# A nanobody against ribosomal protein bS16, variant by variant

Our target is bS16, a protein of the bacterial small ribosomal subunit: MPVRIRLMRLGRKKKPFFRVIAADSRSPRDGKFLDILGYYNPLKEPYEFKVDSEKVKLWLQRGAEPTETVRALLKREGLL

Our starting binder is this nanobody: QVQLVESGGGMVQPGGSLRLSCAASGFTSDNLESSWVRRAPGKGPEWVSDIIEFVDSTYYADSVKGRFTISRDNAKNTLYLQMNSLKPEDTALYYCVKVFWEGGKLKSSWGQGTQVTVSS

Co-folded model of the target and the binder:
Amino acid sequence: MPVRIRLMRLGRKKKPFFRVIAADSRSPRDGKFLDILGYYNPLKEPYEFKVDSEKVKLWLQRGAEPTETVRALLKREGLL
Amino acid sequence: QVQLVESGGGMVQPGGSLRLSCAASGFTSDNLESSWVRRAPGKGPEWVSDIIEFVDSTYYADSVKGRFTISRDNAKNTLYLQMNSLKPEDTALYYCVKVFWEGGKLKSSWGQGTQVTVSS
Repeated sequence: MPVRIRLMRLGRKKKPFFRVIAADSRSPRDGKFLDILGYYNPLKEPYEFKVDSEKVKLWLQRGAEPTETVRALLKREGLL
Repeated sequence: QVQLVESGGGMVQPGGSLRLSCAASGFTSDNLESSWVRRAPGKGPEWVSDIIEFVDSTYYADSVKGRFTISRDNAKNTLYLQMNSLKPEDTALYYCVKVFWEGGKLKSSWGQGTQVTVSS
């Protein structure tokens, strides 16, 4: 698996906030990633998921595989 | 026009401290993220620390936790990185980066960088 589109947790415990990133699937979880695609705030009402659609399209065209959670969010935004 | 100017780099011995500054101009209140990114010789970029503006949250790479502190002075539109207990592996060119939305696109602006060298 070369590249994933996944969530990187940035918030404090029990206050999740996420950066949406493209990262090599073999990369450790130490904050190294290839690109920042957007942000996801699940605690907002309604939740806030905001991504650069052109970046998302480009990484998908390059064969990046979204995680199950990111795939669901992208489908709701009409990007999948 | 967004402009970022870093300062405060230099040569220090292991165990020393430095404070980096980044003066920003031309930014609006829509700024999402202010970051310090470093590039060590022969290495790719590493995101060292971030301030996420709208959730009052900070992030530190595991390699710098407990030694580095990111902060900002909104009145001076200035970002800081306090670096303590410096190690030779902290030697790098340090960039100030701001991430913002423009016309639905996620963009970033980078300063020129300030060199930090930690050597005996």

The site is a stretch of strands and loops. The binder's CDR1 meets the target's Arg19 and Tyr39, CDR2 lies against Leu10 and Phe17, and CDR3 covers Ile36, Leu37 and the segment from Lys50 to Glu54. The framework joins in too, resting its Trp47 on the target's Phe33 and Ile36. Numbering is sequential along each chain, with no antibody scheme.

Every structure and effect we discuss comes from computer prediction, not from measurement. We compare each variant with the parent sequence, meaning the best design up to that point.

## CDR3 beside the target's Asp52

We begin with lysine in place of Gly104, a binder residue that only grazes the target's Asp52. In this variant, the binder's predicted hold on the target is stronger. The lysine hardly reaches Asp52 either, so direct contact does not explain the gain, though a positive charge may suit this acidic neighbourhood. Elsewhere, the binder's Leu106 picks up the target's Tyr39, and its Glu46 comes near the similarly charged Asp30 of the target. Lys104 joins the parent sequence.

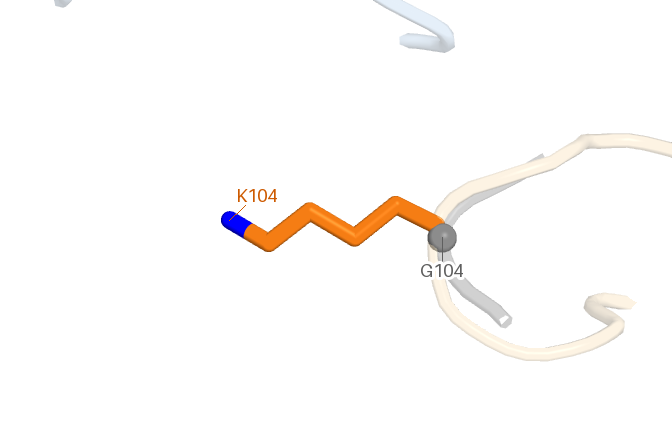
Lysine in place of Gly104, with the old residue gray and the new one orange; target residues are blue in close-ups, but none is near enough to draw here. Throughout, dashed lines are the polar contacts of just the one model drawn; the text counts only contacts that most of the models share.

## Around the target's Phe17 and Tyr39

Now take leucine in place of Phe54, which in the binder's CDR2 leans on the target's Phe17. With this mutation, predicted affinity about matches that of the parent sequence. Leucine keeps the Phe17 contact, suggesting that an aromatic ring is dispensable here, while some framework contacts with the target's Asp30 and Gly31 drop away. We keep the parent sequence.

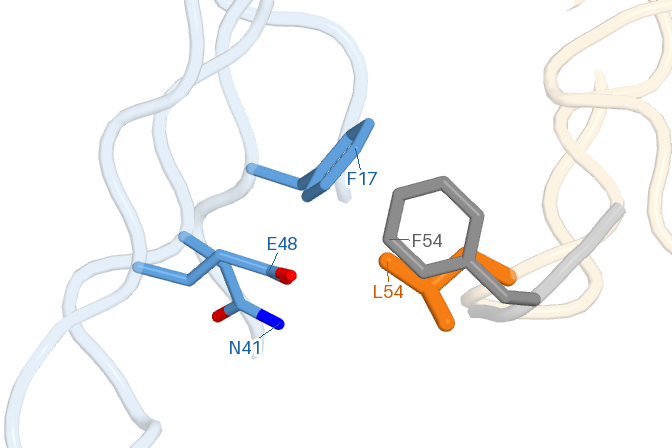
Leucine in place of Phe54, with the target's Phe17, Asn41 and Glu48.

Next come two mutations together: isoleucine in place of Leu32, which sits against the target's Tyr39, and serine in place of Phe54, the neighbour of the target's Phe17. Once both are made, the predicted interaction is greatly strengthened. Ile32 stays on Tyr39, while Ser54 only brushes Phe17. The binder's Val99 now reaches Tyr39 as well, and its Trp101 reaches the target's Gly38, although its Asp62 stops packing against the target's Asp30. Perhaps the pair lets CDR3 settle closer, but we cannot credit either mutation alone. Both go forward.

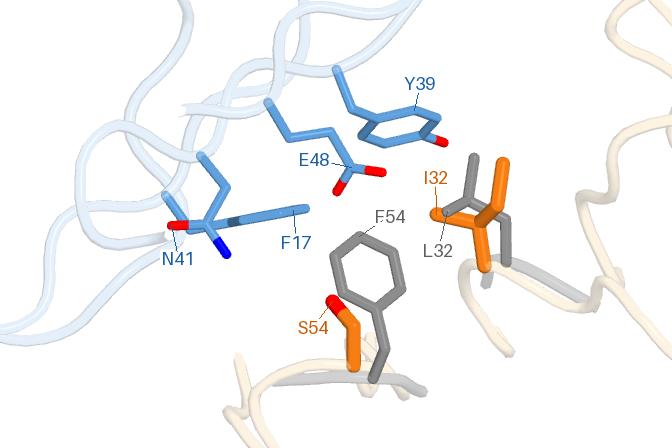
Serine in place of Phe54 and isoleucine in place of Leu32, with the target's Phe17, Tyr39, Asn41 and Glu48.

## The CDR2 and CDR3 surfaces

What about leucine in place of Tyr59, the CDR2 residue lying across the target's Met8 and Leu10? In this variant, the modelled hold on the target is far weaker. Leucine reaches only Leu10, and the binder's Trp47 loses its packing against the target's Phe33 and Ile36. The longer, flat tyrosine probably helps seat the adjoining framework, and we retain it.

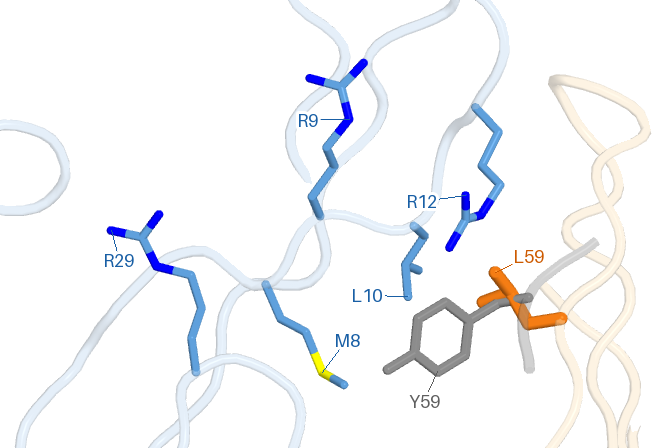
Leucine in place of Tyr59, with the target's Met8, Arg9, Leu10, Arg12 and Arg29.

Consider aspartate in place of Ser57 along with tyrosine in place of Leu106. The serine now skims the target's Leu10, Gly11 and Arg12. The leucine nestles against the target's Ile36, Leu37 and Tyr39 and makes a backbone hydrogen bond to Asp52. With this pair on the binder, predicted affinity falls far below that of the parent sequence. No reliable binding pose emerges, so we have no new contacts to read. Tyrosine may be too bulky for leucine's niche, but the aspartate could share the blame. Neither is kept.

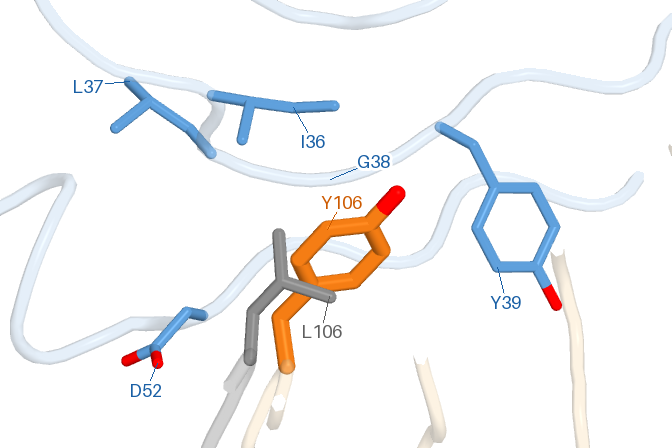
Tyrosine in place of Leu106, with the target's Ile36, Leu37, Gly38, Tyr39 and Asp52.

Within CDR3, we have glycine in place of Val99, which touches the target's Tyr39, and arginine in place of Lys105, which forms a salt bridge with the target's Glu54. Once these are made, the computed interaction is undermined. Arg105 lies along the target's Asp52 and Glu54 and moves the salt bridge to Asp52, while Gly99 makes no lasting contact. Lost packing and a floppier loop at position 99 are plausible causes, though the pair cannot prove it. The parent sequence stands.

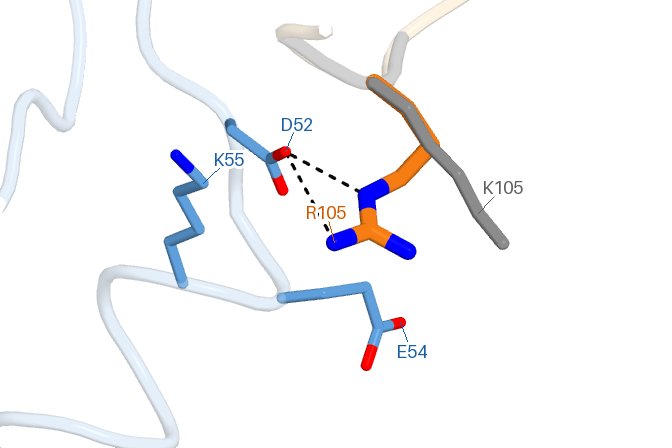
Arginine in place of Lys105, with the target's Asp52, Glu54 and Lys55.

Another pairing puts leucine in place of Ile52, which contacts the target's Leu10 and Phe17, and histidine in place of Lys105, the partner of the target's Glu54. In this variant, the predicted hold is essentially unchanged. Leu52 covers the same two residues, His105 has only a glancing contact with the target's Asp52 and Glu54, and the binder's Asp62 regains its packing on the target's Asp30. The salt bridge seems to contribute little, as is common for charge pairs exposed to water. We stay with the parent sequence.

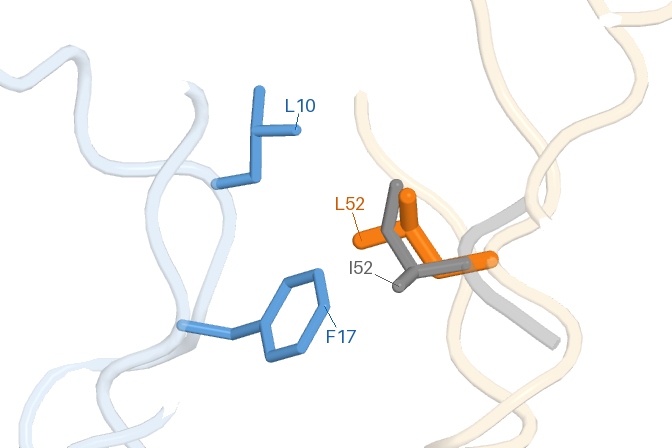
Leucine in place of Ile52, with the target's Leu10 and Phe17.

Now a single mutation: glutamate in place of Leu106, over the target's Ile36, Leu37 and Tyr39. With it, expected affinity drops steeply relative to the parent sequence, and the binder can no longer be placed with confidence. A likely reason is the cost of stripping water from a charged group to press it against a hydrophobic patch. Leucine stays.

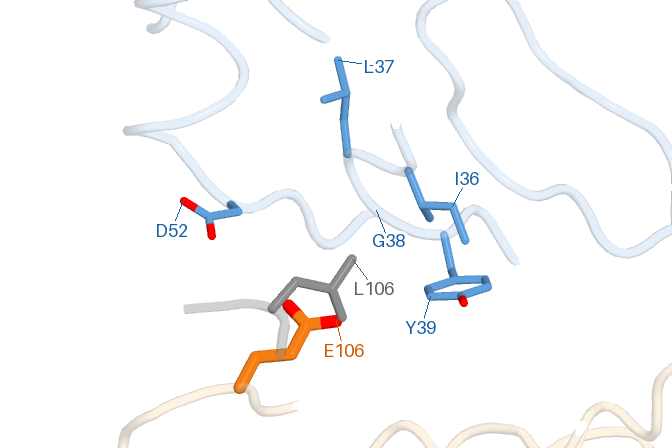
Glutamate in place of Leu106, laid onto the parent sequence's pose, with the target's Ile36, Leu37, Gly38, Tyr39 and Asp52.

## The target's Tyr39 and the loop from Leu10 to Phe17

Here we have valine in place of Ile32, which rests on the target's Tyr39, and tryptophan in place of Val55, which rests on its Phe17. Once both are made, the modelled interaction weakens. Val32 still meets Tyr39, and Trp55 spreads across the target's Lys15, Phe17, Asn41 and Leu43, so the contacts alone do not explain the loss. Valine may fill its space less well, or tryptophan may crowd its surroundings. We leave both behind.

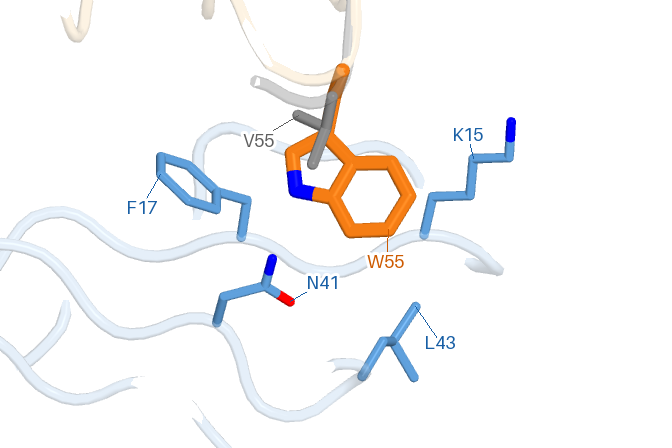
Tryptophan in place of Val55, with the target's Lys15, Phe17, Asn41 and Leu43.

Next is asparagine in place of Ser57, at the fringe of the target's Leu10, Gly11 and Arg12, with leucine in place of Val99, on the target's Tyr39. This variant's predicted affinity is about level with the parent sequence's. Asn57 lightly touches the target's Gly11, Arg12 and Lys15, and Leu99 shifts to its Ile36. Meanwhile, the binder's Tyr59 and Leu106 let go of the target's Met8 and Leu37, respectively. This looks like an even trade of hydrophobic contacts, and neither mutation is adopted.

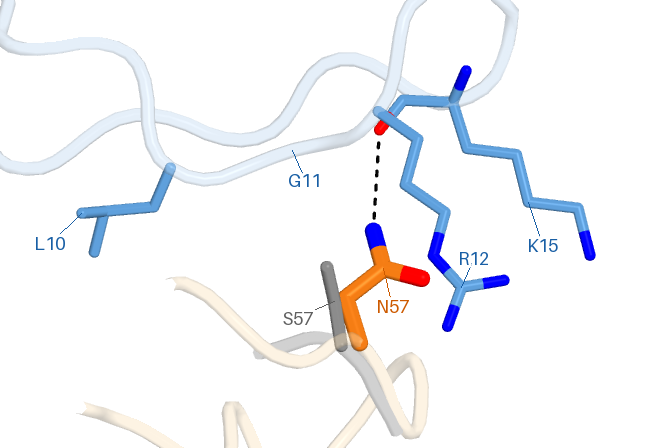
Asparagine in place of Ser57, with the target's Leu10, Gly11, Arg12 and Lys15.

Suppose we have isoleucine in place of Val55, beside the target's Phe17, and glycine in place of Val99, beside its Tyr39. In this variant, the computed hold on the target is weaker. Ile55 keeps Phe17 and adds a backbone hydrogen bond to the target's Lys15, but Gly99 again has no stable partner. Both variants with Gly99 lose ground, which points to the missing side chain without isolating it. The parent sequence carries on.

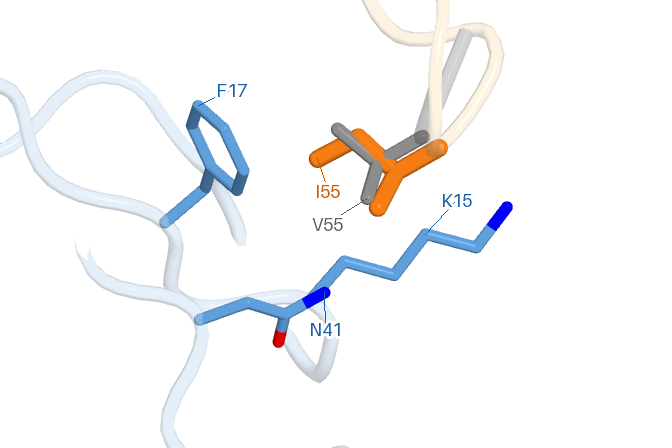
Isoleucine in place of Val55, with the target's Lys15, Phe17 and Asn41.

## Across the target's strands

We turn to tyrosine in place of Trp101, the CDR3 residue that spans the target's Gly38, Lys50, Val51 and Asp52. Once this mutation is made, the predicted interaction is severely undermined. Tyrosine holds only Lys50, and new packing between the binder's Leu106 and the target's Asp52 does not compensate. This surface seems to need the breadth of tryptophan's two rings, so Trp101 remains.

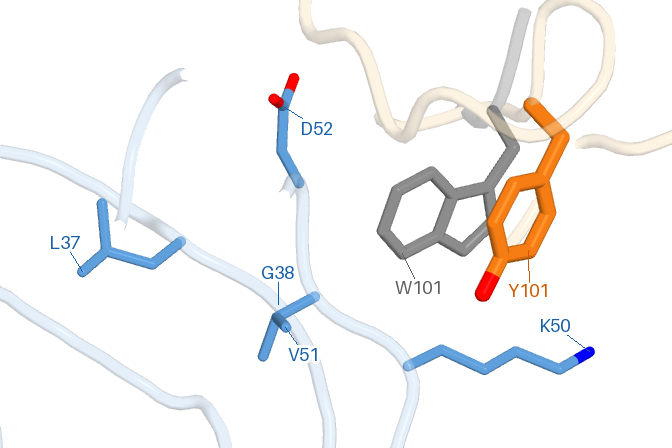
Tyrosine in place of Trp101, with the target's Leu37, Gly38, Lys50, Val51 and Asp52.

Now picture asparagine in place of Glu33 and tyrosine in place of Lys105. The glutamate forms a salt bridge with the target's Arg19, and it both packs against and hydrogen bonds to Tyr39. The lysine pairs with the target's Glu54. With these mutations, modelled affinity is far lower than in the parent sequence, and no trustworthy pose is found. Since histidine is tolerated at position 105, suspicion falls on the shorter, uncharged residue at 33, although the tyrosine may also matter. Neither goes forward.

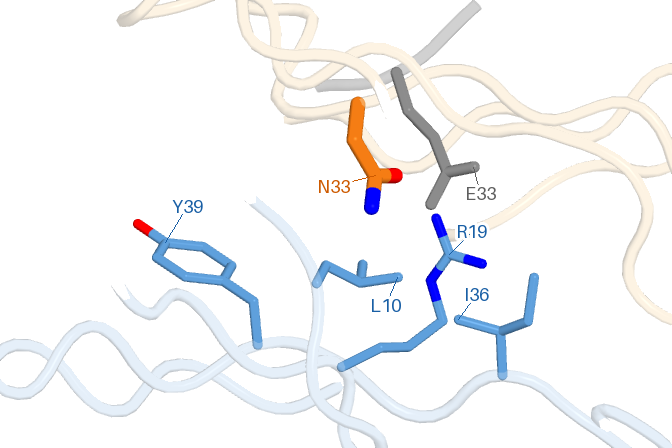
Asparagine in place of Glu33, with the target's Leu10, Arg19, Ile36 and Tyr39.

A related variant has glycine in place of Glu33, that same partner of the target's Arg19 and Tyr39, and isoleucine in place of Val99, also on Tyr39. Here the binder's expected hold is weaker. Ile99 preserves the Tyr39 contact, whereas Gly33 has no consistent contact at all, so the lost glutamate is the likelier cause. We again keep the parent sequence.

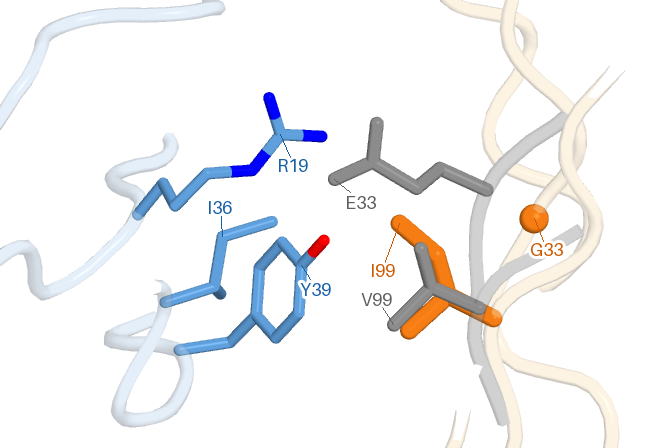
Glycine in place of Glu33 and isoleucine in place of Val99, with the target's Arg19, Ile36 and Tyr39.

What about lysine in place of Leu106, on the target's Ile36, Leu37 and Tyr39 and next to its Asp52? With lysine on the binder, predicted affinity decreases sharply relative to the parent sequence, and the pose becomes uncertain. Even with an aspartate nearby, a positive charge fares badly, as the negative one does, suggesting that this patch wants a nonpolar side chain. The mutation is dropped.

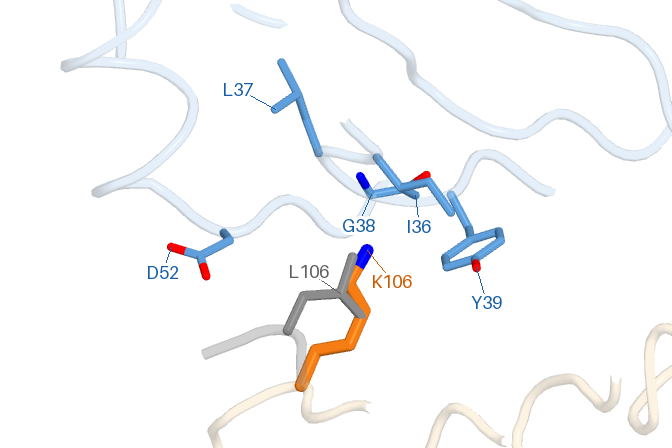
Lysine in place of Leu106, laid onto the parent sequence's pose, with the target's Ile36, Leu37, Gly38, Tyr39 and Asp52.

Take methionine in place of Ser34, which has no regular contact with the target, and glycine in place of Asp50, which forms a salt bridge with the target's Arg19. Once both are made, the predicted interaction is strengthened. Neither new residue steadily touches the target, but the binder's Tyr59 leaves the target's Met8 and gains a hydrogen bond to Arg19. Removing the aspartate may make room for that arrangement, or methionine may improve the nanobody's internal packing. We cannot separate the two, and both are kept.

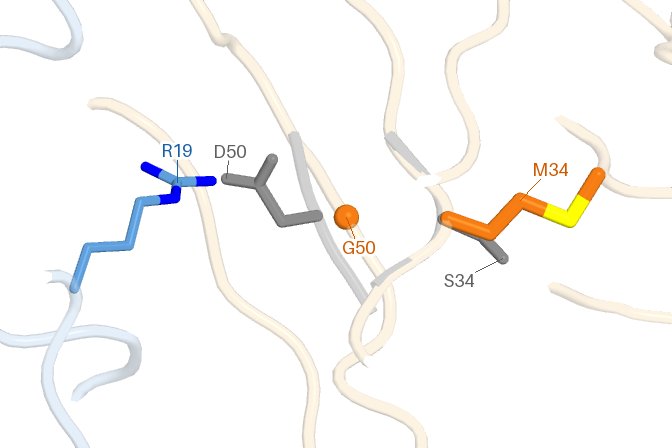
Glycine in place of Asp50 and methionine in place of Ser34, with the target's Arg19.

## The whole interface

The best design overall carries Ile32, Met34, Gly50, Ser54 and Lys104. Its modelled interface is confident, and it is predicted to bind far better than the starting nanobody.

Here is its sequence: QVQLVESGGGMVQPGGSLRLSCAASGFTSDNIEMSWVRRAPGKGPEWVSGIIESVDSTYYADSVKGRFTISRDNAKNTLYLQMNSLKPEDTALYYCVKVFWEGKKLKSSWGQGTQVTVSS

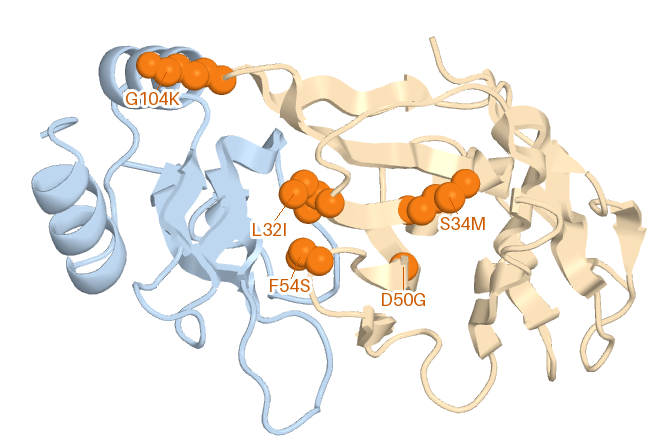
The whole final complex, with the target pale blue, the binder pale orange and the side chains that differ from the start as orange spheres.

So what does bS16 want from a binder? The predictions most clearly favor three residues, each tested alone: a broad tryptophan at 101 over the target's Gly38 and Lys50 to Asp52, a nonpolar leucine at 106 on its Ile36 and Tyr39, and a tyrosine at 59 against its Leu10 and Arg19.

With less certainty, because the mutations come in pairs, they favor glutamate at binder position 33 to engage the target's Arg19 and Tyr39, and an aliphatic side chain at 99. They also favor the binder's Ile32 together with Ser54, and Met34 together with Gly50. Lysine at 104 helps despite scant contact, modest hydrophobic residues at 52 and 55 suit the target's Phe17, and positions 57 and 105 allow some variation.

The predictions argue against either charge at 106, against smaller side chains at 59 or 101, and probably against glycine at 33 or 99. They also give us no reason to add bulk just to touch more of the target.